Changing an antibody Fv against a Butyricimonas DUF1573 protein

The target is a DUF1573 domain-containing protein from Butyricimonas, possibly just one domain of it, and its residues carry no prefix: MKLSISYIIILMQCYFLCSCDYIQKKQITTNSQESIPISNLKWKNKIYDFQKVRQDTIITARYTFYNTGDKDLIIQYVNPDCNCTTYQLSKKMIPVNDSAYIELSLNTKNKIGKQHLYTTIKANTKAQMYKLILKGYVEHH

The starting Fv, with heavy (H:) and light (L:) chains each numbered sequentially, is: VH: EVQLQESGPSLVKPSQTLSLTCSVTGDSDSRYSWSWIRKFPGNKLEYMGYISYSGSTYYHPSLKSRISITRDTSKNQYYLQLNSVTTEDTATYYCARRDMSYWGQGTSVTVSS VL: DIVLTQSPATLSVTPGDSVSLSCRASQSVDIPLHWYQQKSHESPRLLIKYADELLSGIPSRFSGSGSGTDFTLSINSVETEDFGMYFCQQSRNSLFTFGGGTKLEIK

The predicted pose of the binder on its target:
């Protein structure tokens, strides 16, 4: 089988194309922070005041927000400061111009008096971190 | 500066497939989502659908059986295909970025025998 | 579908007048309600997003207000360049819908 100069040139062209793709992929991988797109977020509300409730009430608070950026919005995590609070996220990835919500549920079974609870949110935005407030007063039975 | 340009036929016969291309220039970042919108005679606007950065699509329910939005990210081009057209599909067709802040200039399409 | 009803259909004014354009939704939209201008032979231009956020480069004589179902675009002291069509659009869900438009024309 003869190796011609044309065959060698074709092999070299394939090698260059593969090398370019490899280098491009490696650059993207080594710049992982730059590969995460940045979007923007607008909250409808960040404070929910349930005012006054009796003990043993389940408080459900909805915090609505919008993707006001030009790329997909990603909620990276939701962290309530108390085990008494659980959450549901309507969507983890919010398309541009879509809305979503975080719903916090507070069980007041072991709560009496003034409440002021925080939940921390991280998202792919310039600000990165947001604090939601759930506040009110729990009356004894 | 980001620029969008629609291209394709200006006249399509009934029952044929309308195929349009949106060419995006002035931005090498392909992490955007892209929309197709049309404006009927009489100034009625209809959102047709979009293709996301991940390649997922959303279509207007009334078009779902006839519409396809696809892309070639290496060319930064986005495609609209609308099957089985009728005279009611006569409109100006726009592509726009999903945030609606950048629009193409529009292309007029007439469906007529 | 969320139906957006714009009124009036046509608004005839003299430059210098102040005007308000109405957009009413068939069900609550909250605040993802947007306003566009479209002049003859041009593509739509986004003016206001999320009811009251003026885009960069849009003159401050434009403003938006409202929430829920009733929204208003206001133009303080209309200029000759403002004549054209105005549309509202909602993005409460992925099925975006547009109002039928208001034509702002010279008296």
């Amino acid at each position: 089988m003869k190796l011609s100069i044309s065959y060698i040139i074709i092999l070299m062209q394939c090698y260059f194309l593969c090398s370019c793709d490899y280098i491009q992929k490696k650059q993207i991988t080594t710049n992982s922070q730059e590969s995460i797109p940045i979007s923007n977020l607008k909250w409808k509300n960040k404070i929910y005041d349930f005012q006054k409730v009796r003990q043993d009430t389940i408080i459900t608070a909805r915090y609505t927000f919008y993707n006001t950026g030009d790329k997909d919005l990603i909620i990276q995590y939701v962290n309530p400061d108390c085990n008494c609070t659980t959450y549901q996220l309507s969507k983890k990835m919010i398309p541009v111009n879509d809305s979503a919500y975080i719903e916090l549920s507070l069980n007041t079974k072991n709560k009496i008096g003034k409440q002021h609870l925080y939940t921390t949110i991280k998202a792919n935005t310039k600000a990165q971190m947001y604090k939601l407030i759930l506040k009110g007063y729990v009356e004894h039975h | 500066e980001v620029q969008l340009q629609e291209s394709g036929p200006s006249l399509v016969k009934p029952s044929q497939t309308l195929s349009l291309t949106c060419s995006v220039t002035g931005d090498s970042d392909s992490r955007y989502s892209w929309s197709w919108i049309r404006k009927f005679p009489g100034n009625k606007l209809e959102y047709m659908g979009y293709i996301s950065y991940s390649g997922s699509t959303y279509y207007h329910p009334s078009l779902k059986s006839r519409i396809s939005i696809t892309r070639d990210t290496s060319k930064n081009q986005y495609y609209l295909q609308l099957n089985s057209v009728t005279t009611e599909d006569t409109a100006t067709y726009y592509c726009a970025r999903r945030d609606m802040s950048y629009w193409g200039q529009g292309t007029s399409v007439t469906v007529s025998s | 579908d969320i139906v957006l009803t714009q009124s009036p259909a046509t608004l005839s004014v003299t430059p210098g007048d102040s005007v308000s354009l109405s957009c009413r939704a068939s069900q609550s939209v909250d605040i993802p309600l947007h306003w566009y201008q479209q002049k003859s032979h041009e593509s739509p231009r986004l003016l206001i997003k999320y009811a009251d956020e003026l885009l960069s480069g849009i003159p401050s004589r434009f403003s938006g207000s409202g929430s829920g179902t009733d929204f208003t675009l206001s133009i303080n002291s209309v200029e000759t360049e403002d004549f054209g069509m105005y549309f509202c659009q909602q993005s409460r869900n992925s099925l975006f819908t547009f109002g039928g438009g208001t034509k702002l024309e010279i008296k």

All structures here are computed models, so every effect on binding is a prediction, not a measurement.

1. What happens with tyrosine in place of H:Arg31, in CDR-H1? Predicted binding is essentially unchanged, and the starting design remains the template. The arginine lies against the target's Pro37 and Lys71 and hydrogen-bonds to the backbone of Ser35. Tyrosine gives up that bond but covers the same proline and lysine. This suggests that a large side chain filling the space matters more here than the charge or the hydrogen bond.

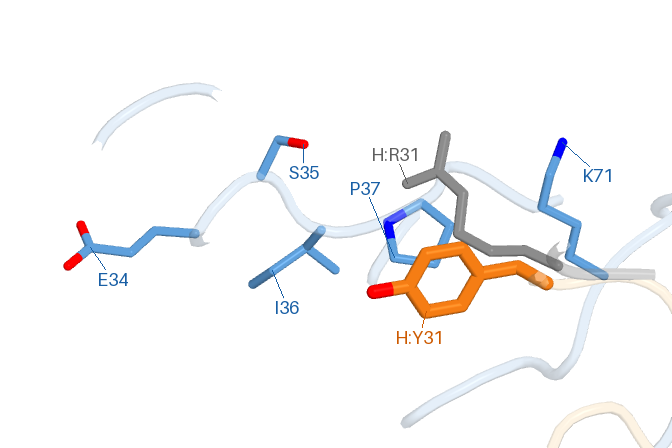
Tyrosine (orange, the new side chain) in place of H:Arg31 (gray, the old one), with target residues Ser35, Pro37 and Lys71 in blue. These views use one predicted model apiece and draw its polar contacts as dashes; the description keeps to bonds found in a majority of the models.

2. How does the Fv fare with leucine in place of L:Phe96, in CDR-L3? This candidate is a poorer predicted binder and is set aside. Phenylalanine rests against the target's Asn97, while the leucine version cannot be placed reliably on the target. With its neighbours as they are, the smaller side chain may support the asparagine less well than a flat ring does.

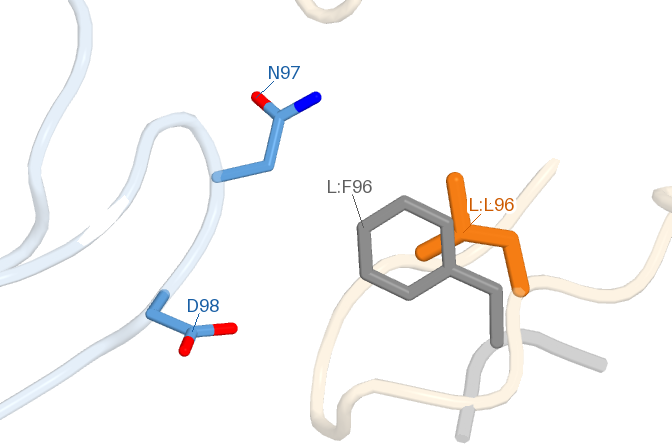
Leucine in place of L:Phe96, shown with target Asn97 and Asp98.

3. What does lysine in place of L:Pro32, in CDR-L1, do? Predicted binding is reduced, so the proline stays. Its ring sits against the target's Tyr66, a common pairing of proline with an aromatic side chain, and with lysine no dependable binding pose emerges. A long, charged side chain is probably a poor substitute for that compact surface, and the loop also loses the stiffness that proline gives it.

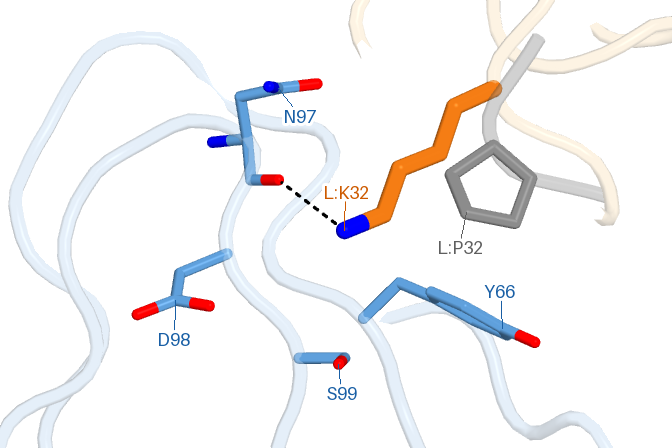
Lysine in place of L:Pro32, with target Tyr66 and Asn97 to Ser99.

4. What follows from glutamine in place of L:Tyr50, in CDR-L2? The result is a poorer predicted binder, and the template is kept. Tyrosine lies across the target's Tyr66 and Thr68 and hydrogen-bonds to Asn97 and to the backbone of Asn67. Glutamine retains only the Thr68 contact, and nearby L:Ile31 loses touch with Lys42. Although glutamine can form hydrogen bonds, this site seems to need a broad ring with a polar tip.

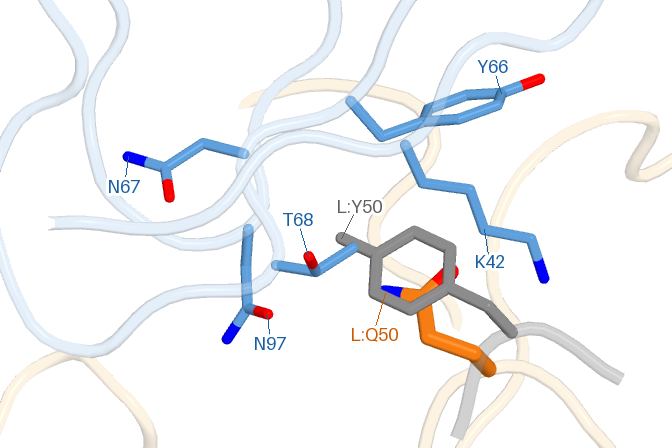
Glutamine in place of L:Tyr50, among target Lys42, Tyr66, Asn67, Thr68 and Asn97.

5. What comes of combining tyrosine in place of H:Arg31, threonine in place of L:Ile31 in CDR-L1, and lysine in place of L:Arg92 in CDR-L3? Predicted binding is reduced, and none of the three is adopted. H:Tyr31 again covers Pro37 and Lys71, and the backbone at L:Lys92 keeps its hydrogen bond to Ser99. Where the isoleucine meets Lys42 and Tyr66, however, threonine only grazes Tyr66, and L:Tyr50 loses its bond to Asn97. The thinner light-chain contact may be the cost in this combination, but no single change can be blamed.

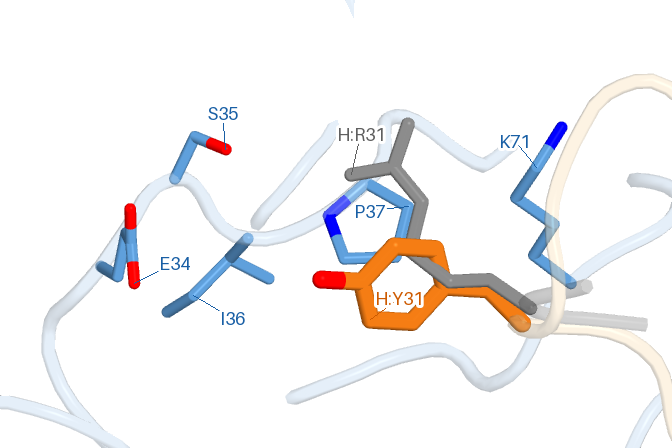
Tyrosine in place of H:Arg31, beside target Glu34 to Pro37 and Lys71.

6. What about tyrosine in place of H:Arg31 and lysine in place of L:Arg92, this time with asparagine in place of L:Ser94 in CDR-L3? This too is a poorer predicted binder, and the template stands. The serine hydrogen-bonds to the target's Asp98, next to the bond between the L:Arg92 backbone and Ser99. The candidate has no trustworthy pose, so its contacts cannot be read. Since the tyrosine is neutral alone, suspicion falls on the CDR-L3 changes or on the combination.

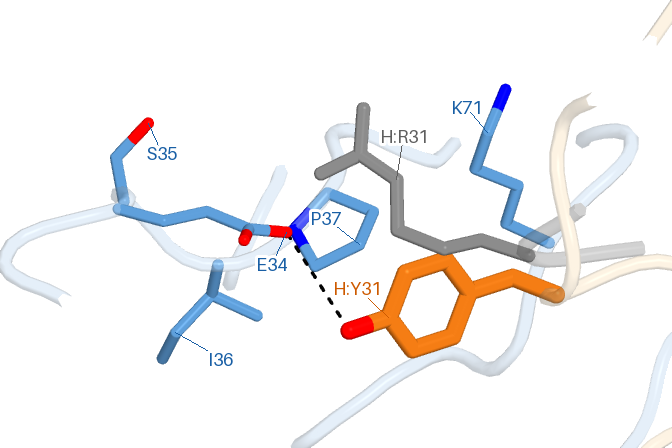
Tyrosine in place of H:Arg31, with target Ser35, Pro37 and Lys71 nearby.

7. How do tyrosine in place of H:Arg31, asparagine in place of L:Ser94 and leucine in place of L:Phe96 work together? Predicted binding is greatly reduced, and the set is dropped. The two light-chain positions face the target's adjacent Asp98 and Asn97, and the altered Fv finds no convincing placement. The leucine is already unfavorable alone on this template, and disturbing a second contact with the same strand may compound the loss.

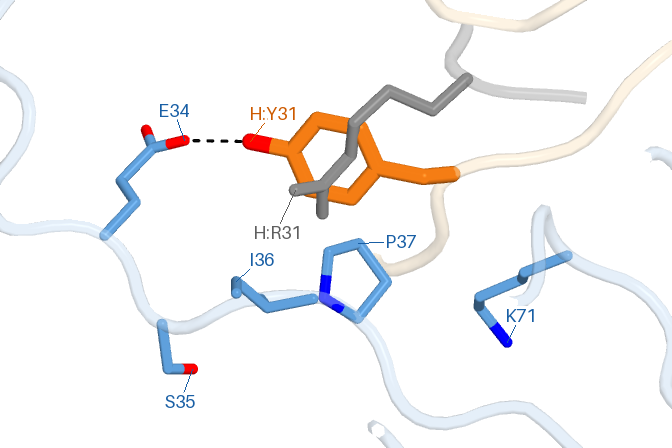
Tyrosine in place of H:Arg31, drawn with target Glu34, Ser35, Ile36, Pro37 and Lys71.

8. What is the effect of valine in place of H:Tyr32, in CDR-H1? It gives a much poorer predicted binder, so tyrosine is retained. The tyrosine lies along Asp70 and Lys71 in a target loop and hydrogen-bonds to the lysine. With valine, the model cannot settle on a complex. A short, branched side chain presumably can neither span those residues nor offer their charged ends a polar partner.

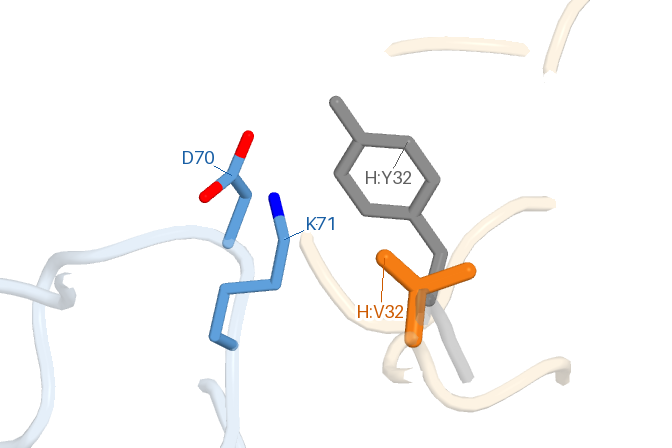
Valine in place of H:Tyr32, next to target Asp70 and Lys71.

9. And histidine in place of H:Asp99, in CDR-H3? Predicted binding is sharply reduced, and the aspartate stays. It sits against the target's Asp70, so removing one of two like charges might be expected to help, yet the histidine version has no reliable pose. The contacts do not explain this. Perhaps the aspartate shapes this short loop, positioning H:Arg97 for its salt bridge with Asp70, or perhaps histidine is too bulky.

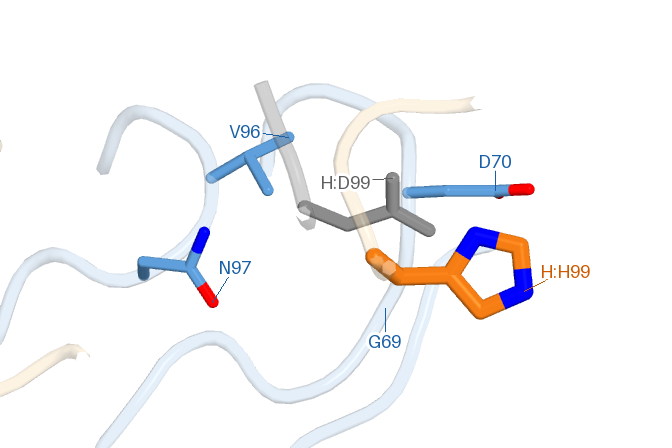
Histidine in place of H:Asp99, with target Gly69, Asp70, Val96 and Asn97.

10. What results from threonine in place of L:Ile31, valine in place of L:Leu33 in CDR-L1, and leucine in place of L:Phe96? This candidate is a better predicted binder and becomes the template, with all three changes carried forward. Threonine meets Tyr66 and Asn97, where isoleucine meets Lys42 and Tyr66. Position L:33 has no consistent target contact before or after, and L:Leu96 gives up the phenylalanine's contact with Asn97.

Elsewhere, H:Tyr53 reaches Pro37, L:Asp30 reaches Thr64, and H:Arg31 gains a hydrogen bond to Ser35. The salt bridge from L:Glu53 to Lys42 disappears, as do backbone bonds from H:Arg98 to Asn97 and from L:Arg92 to Ser99. The Fv appears to settle differently on the target. The threonine and the leucine both appear in poorer candidates earlier, so their value seems to depend on context, and the credit belongs to the set.

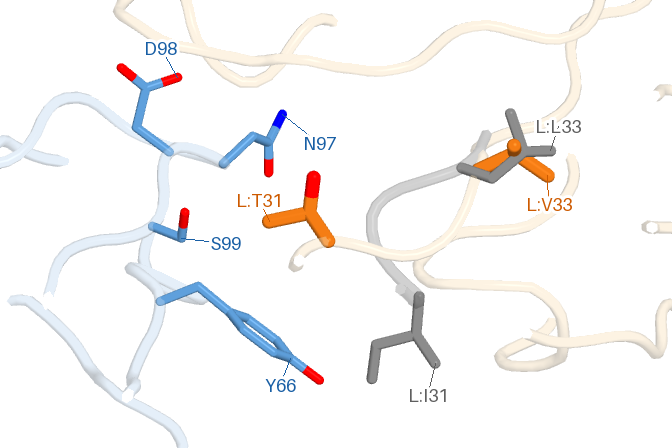
Threonine in place of L:Ile31 and valine in place of L:Leu33, near target Tyr66 and Asn97 to Ser99, with the earlier binder overlaid on the candidate's pose.

11. Where do lysine in place of H:Tyr32, isoleucine in place of L:Thr31 and glutamate in place of L:Arg92 lead? They make a far poorer predicted binder, and the template is unaltered. In the template, the tyrosine lies on Asp70 and Lys71, the threonine on Tyr66 and Asn97, and the arginine just brushes Asp98. The candidate cannot be placed with confidence. Lysine near Lys71 and glutamate near Asp98 could each be repelled, and the tyrosine ring is gone again, but the three effects cannot be separated.

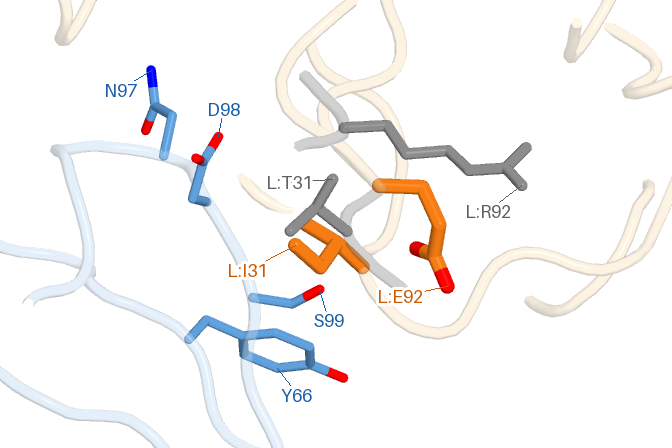
Isoleucine in place of L:Thr31 and glutamate in place of L:Arg92, with target Tyr66, Asn97, Asp98 and Ser99.

12. What does threonine in place of L:Asp30, in CDR-L1, bring? Predicted binding is about the same, and the template keeps its aspartate. That residue forms a salt bridge with Lys44, touches Thr64 and Ser99, and hydrogen-bonds to Ser99. Threonine merely rests against Ser99. The polar links evidently add little overall, perhaps because water competes well for these groups.

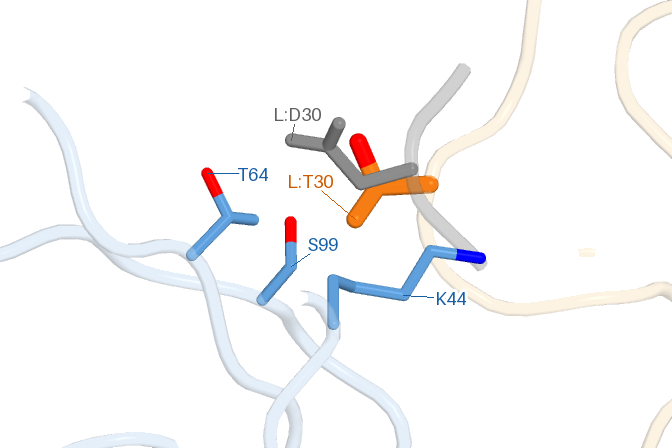
Threonine in place of L:Asp30, with target Lys44, Thr64 and Ser99.

13. How does asparagine in place of L:Ser94 do on its own? Predicted binding is improved, and this candidate becomes the template. The serine holds Asp98 through its backbone. Asparagine keeps that bond, while its longer side chain lies against Pro95 and hydrogen-bonds to Lys91. H:Tyr32 also gains a bond to Asp70, H:Arg98 meets Pro95, and the L:Arg92 backbone bonds to Asp98, although L:Tyr50 loses its bond to Asn97. The amide's added reach is a likely reason for the gain. Candidates 6 and 7 carry the same change, but on the starting template and with other changes.

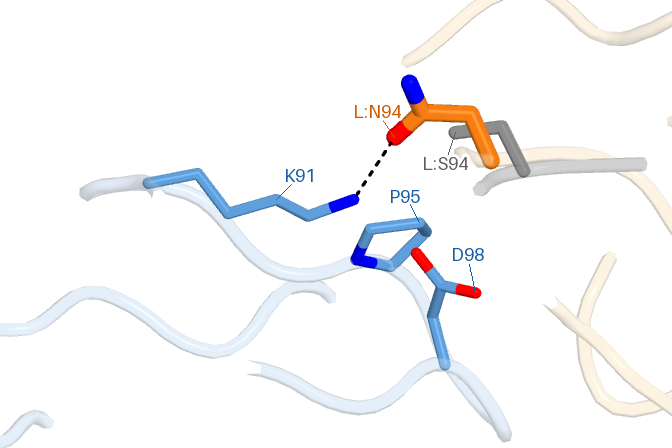
Asparagine in place of L:Ser94, with target Lys91, Pro95 and Asp98.

14. What happens with asparagine in place of H:Ser52 in CDR-H2, aspartate in place of H:Arg98 in CDR-H3, and tryptophan in place of L:Asn93 in CDR-L3? Predicted binding is heavily reduced, and all three are discarded. The serine makes only glancing contact with Asp72, and the asparagine bonds to Asp98 through its backbone. The arginine lies along Pro95 and Val96 and hydrogen-bonds to the Val96 backbone. No credible pose remains after the changes. Putting a short acid between the target's Asp70 and Asp98 is a plausible cause, though the bulky tryptophan or the new asparagine could contribute.

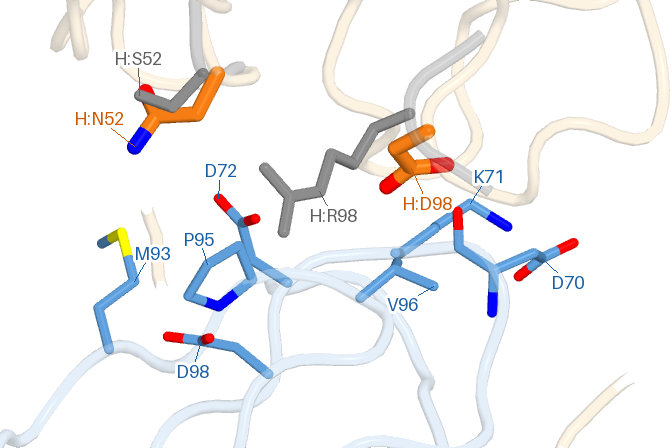
Aspartate in place of H:Arg98 and asparagine in place of H:Ser52, overlaid on the template's pose near target Asp70, Asp72, Pro95, Val96 and Asp98.

15. What does isoleucine in place of L:Thr31 do as a single change? The candidate is a much poorer predicted binder, so threonine stays. Threonine touches Tyr66 and Asn97 and hydrogen-bonds to the Asn97 backbone. Isoleucine spreads onto Asp98 and Ser99 as well, but cannot make that bond. L:His34 and L:Ser91 gain bonds to Asn97, while H:Tyr32 loses its bond to Asp70, H:Arg98 leaves Pro95, and L:Asp30 loses its salt bridge to Lys44. In this template, a small hydroxyl-bearing side chain appears to suit the polar strand better than a larger hydrocarbon, despite the latter's wider contact.

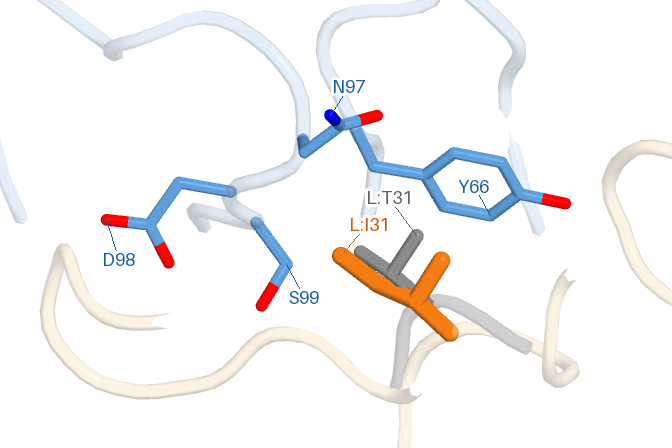
Isoleucine in place of L:Thr31, with target Tyr66 and Asn97 to Ser99.

16. How does the Fv respond to isoleucine in place of L:Val29, in CDR-L1? Predicted binding is greatly reduced, and valine is kept. Valine scarcely reaches Lys44, and isoleucine has no lasting target contact, so direct contacts do not account for the loss. The L:Asp30 backbone switches its bond from Lys44 to Tyr66, and L:Tyr50 regains its bond to Asn97. As in candidate 15, H:Tyr32 loses its bond to Asp70 and H:Arg98 leaves Pro95. The extra carbon may reshape CDR-L1 enough to shift the whole Fv.

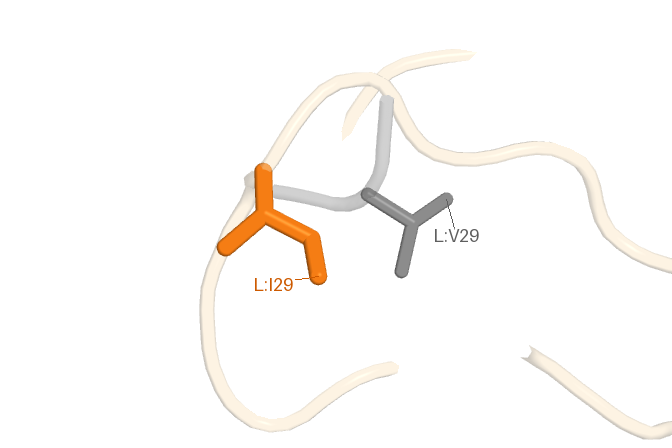
Isoleucine in place of L:Val29, with the template overlaid on the candidate's pose and no target residue near enough to draw.

The best design overall is candidate 13, which differs from the start by L:Thr31, L:Val33, L:Asn94 and L:Leu96. It is a far better predicted binder than the starting Fv, though its modelled interface is only moderately confident. Its sequence is: VH: EVQLQESGPSLVKPSQTLSLTCSVTGDSDSRYSWSWIRKFPGNKLEYMGYISYSGSTYYHPSLKSRISITRDTSKNQYYLQLNSVTTEDTATYYCARRDMSYWGQGTSVTVSS VL: DIVLTQSPATLSVTPGDSVSLSCRASQSVDTPVHWYQQKSHESPRLLIKYADELLSGIPSRFSGSGSGTDFTLSINSVETEDFGMYFCQQSRNNLLTFGGGTKLEIK

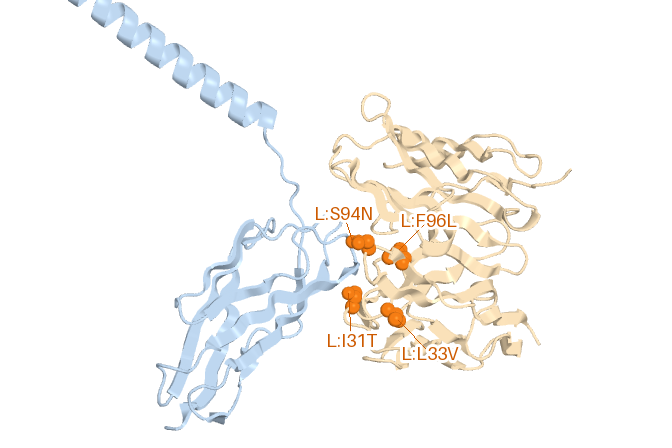
The whole final complex, with the target in pale blue, the binder in pale orange and the side chains that differ from the start as orange spheres.

What does this target want from a binder? On its Asp70 and Lys71 loop, the predictions favor a ring with a hydroxyl at H:Tyr32, accompanied by salt bridges from H:Arg97 and H:Asp29. They also favor keeping H:Asp99, despite its charge. The long H:Arg98 covers Pro95 and Val96, though it is never changed alone. Around Tyr66, they favor the compact L:Pro32 and the aromatic L:Tyr50. Along Lys91 to Ser99, they favor modestly sized polar side chains, L:Thr31 and L:Asn94, in the setting that includes L:Val33 and L:Leu96, with the CDR-L3 backbone bonding to Asp98.

Tyrosine at H:31 and threonine at L:30 are tolerated without predicted gain. The predictions argue against removing the key rings, adding bulk at L:29 or at L:31 in the final setting, and, less certainly, bringing new acids toward Asp70 and Asp98. They also favor judging each light-chain change together with its neighbours, since the same residue can appear in both better and poorer predicted binders.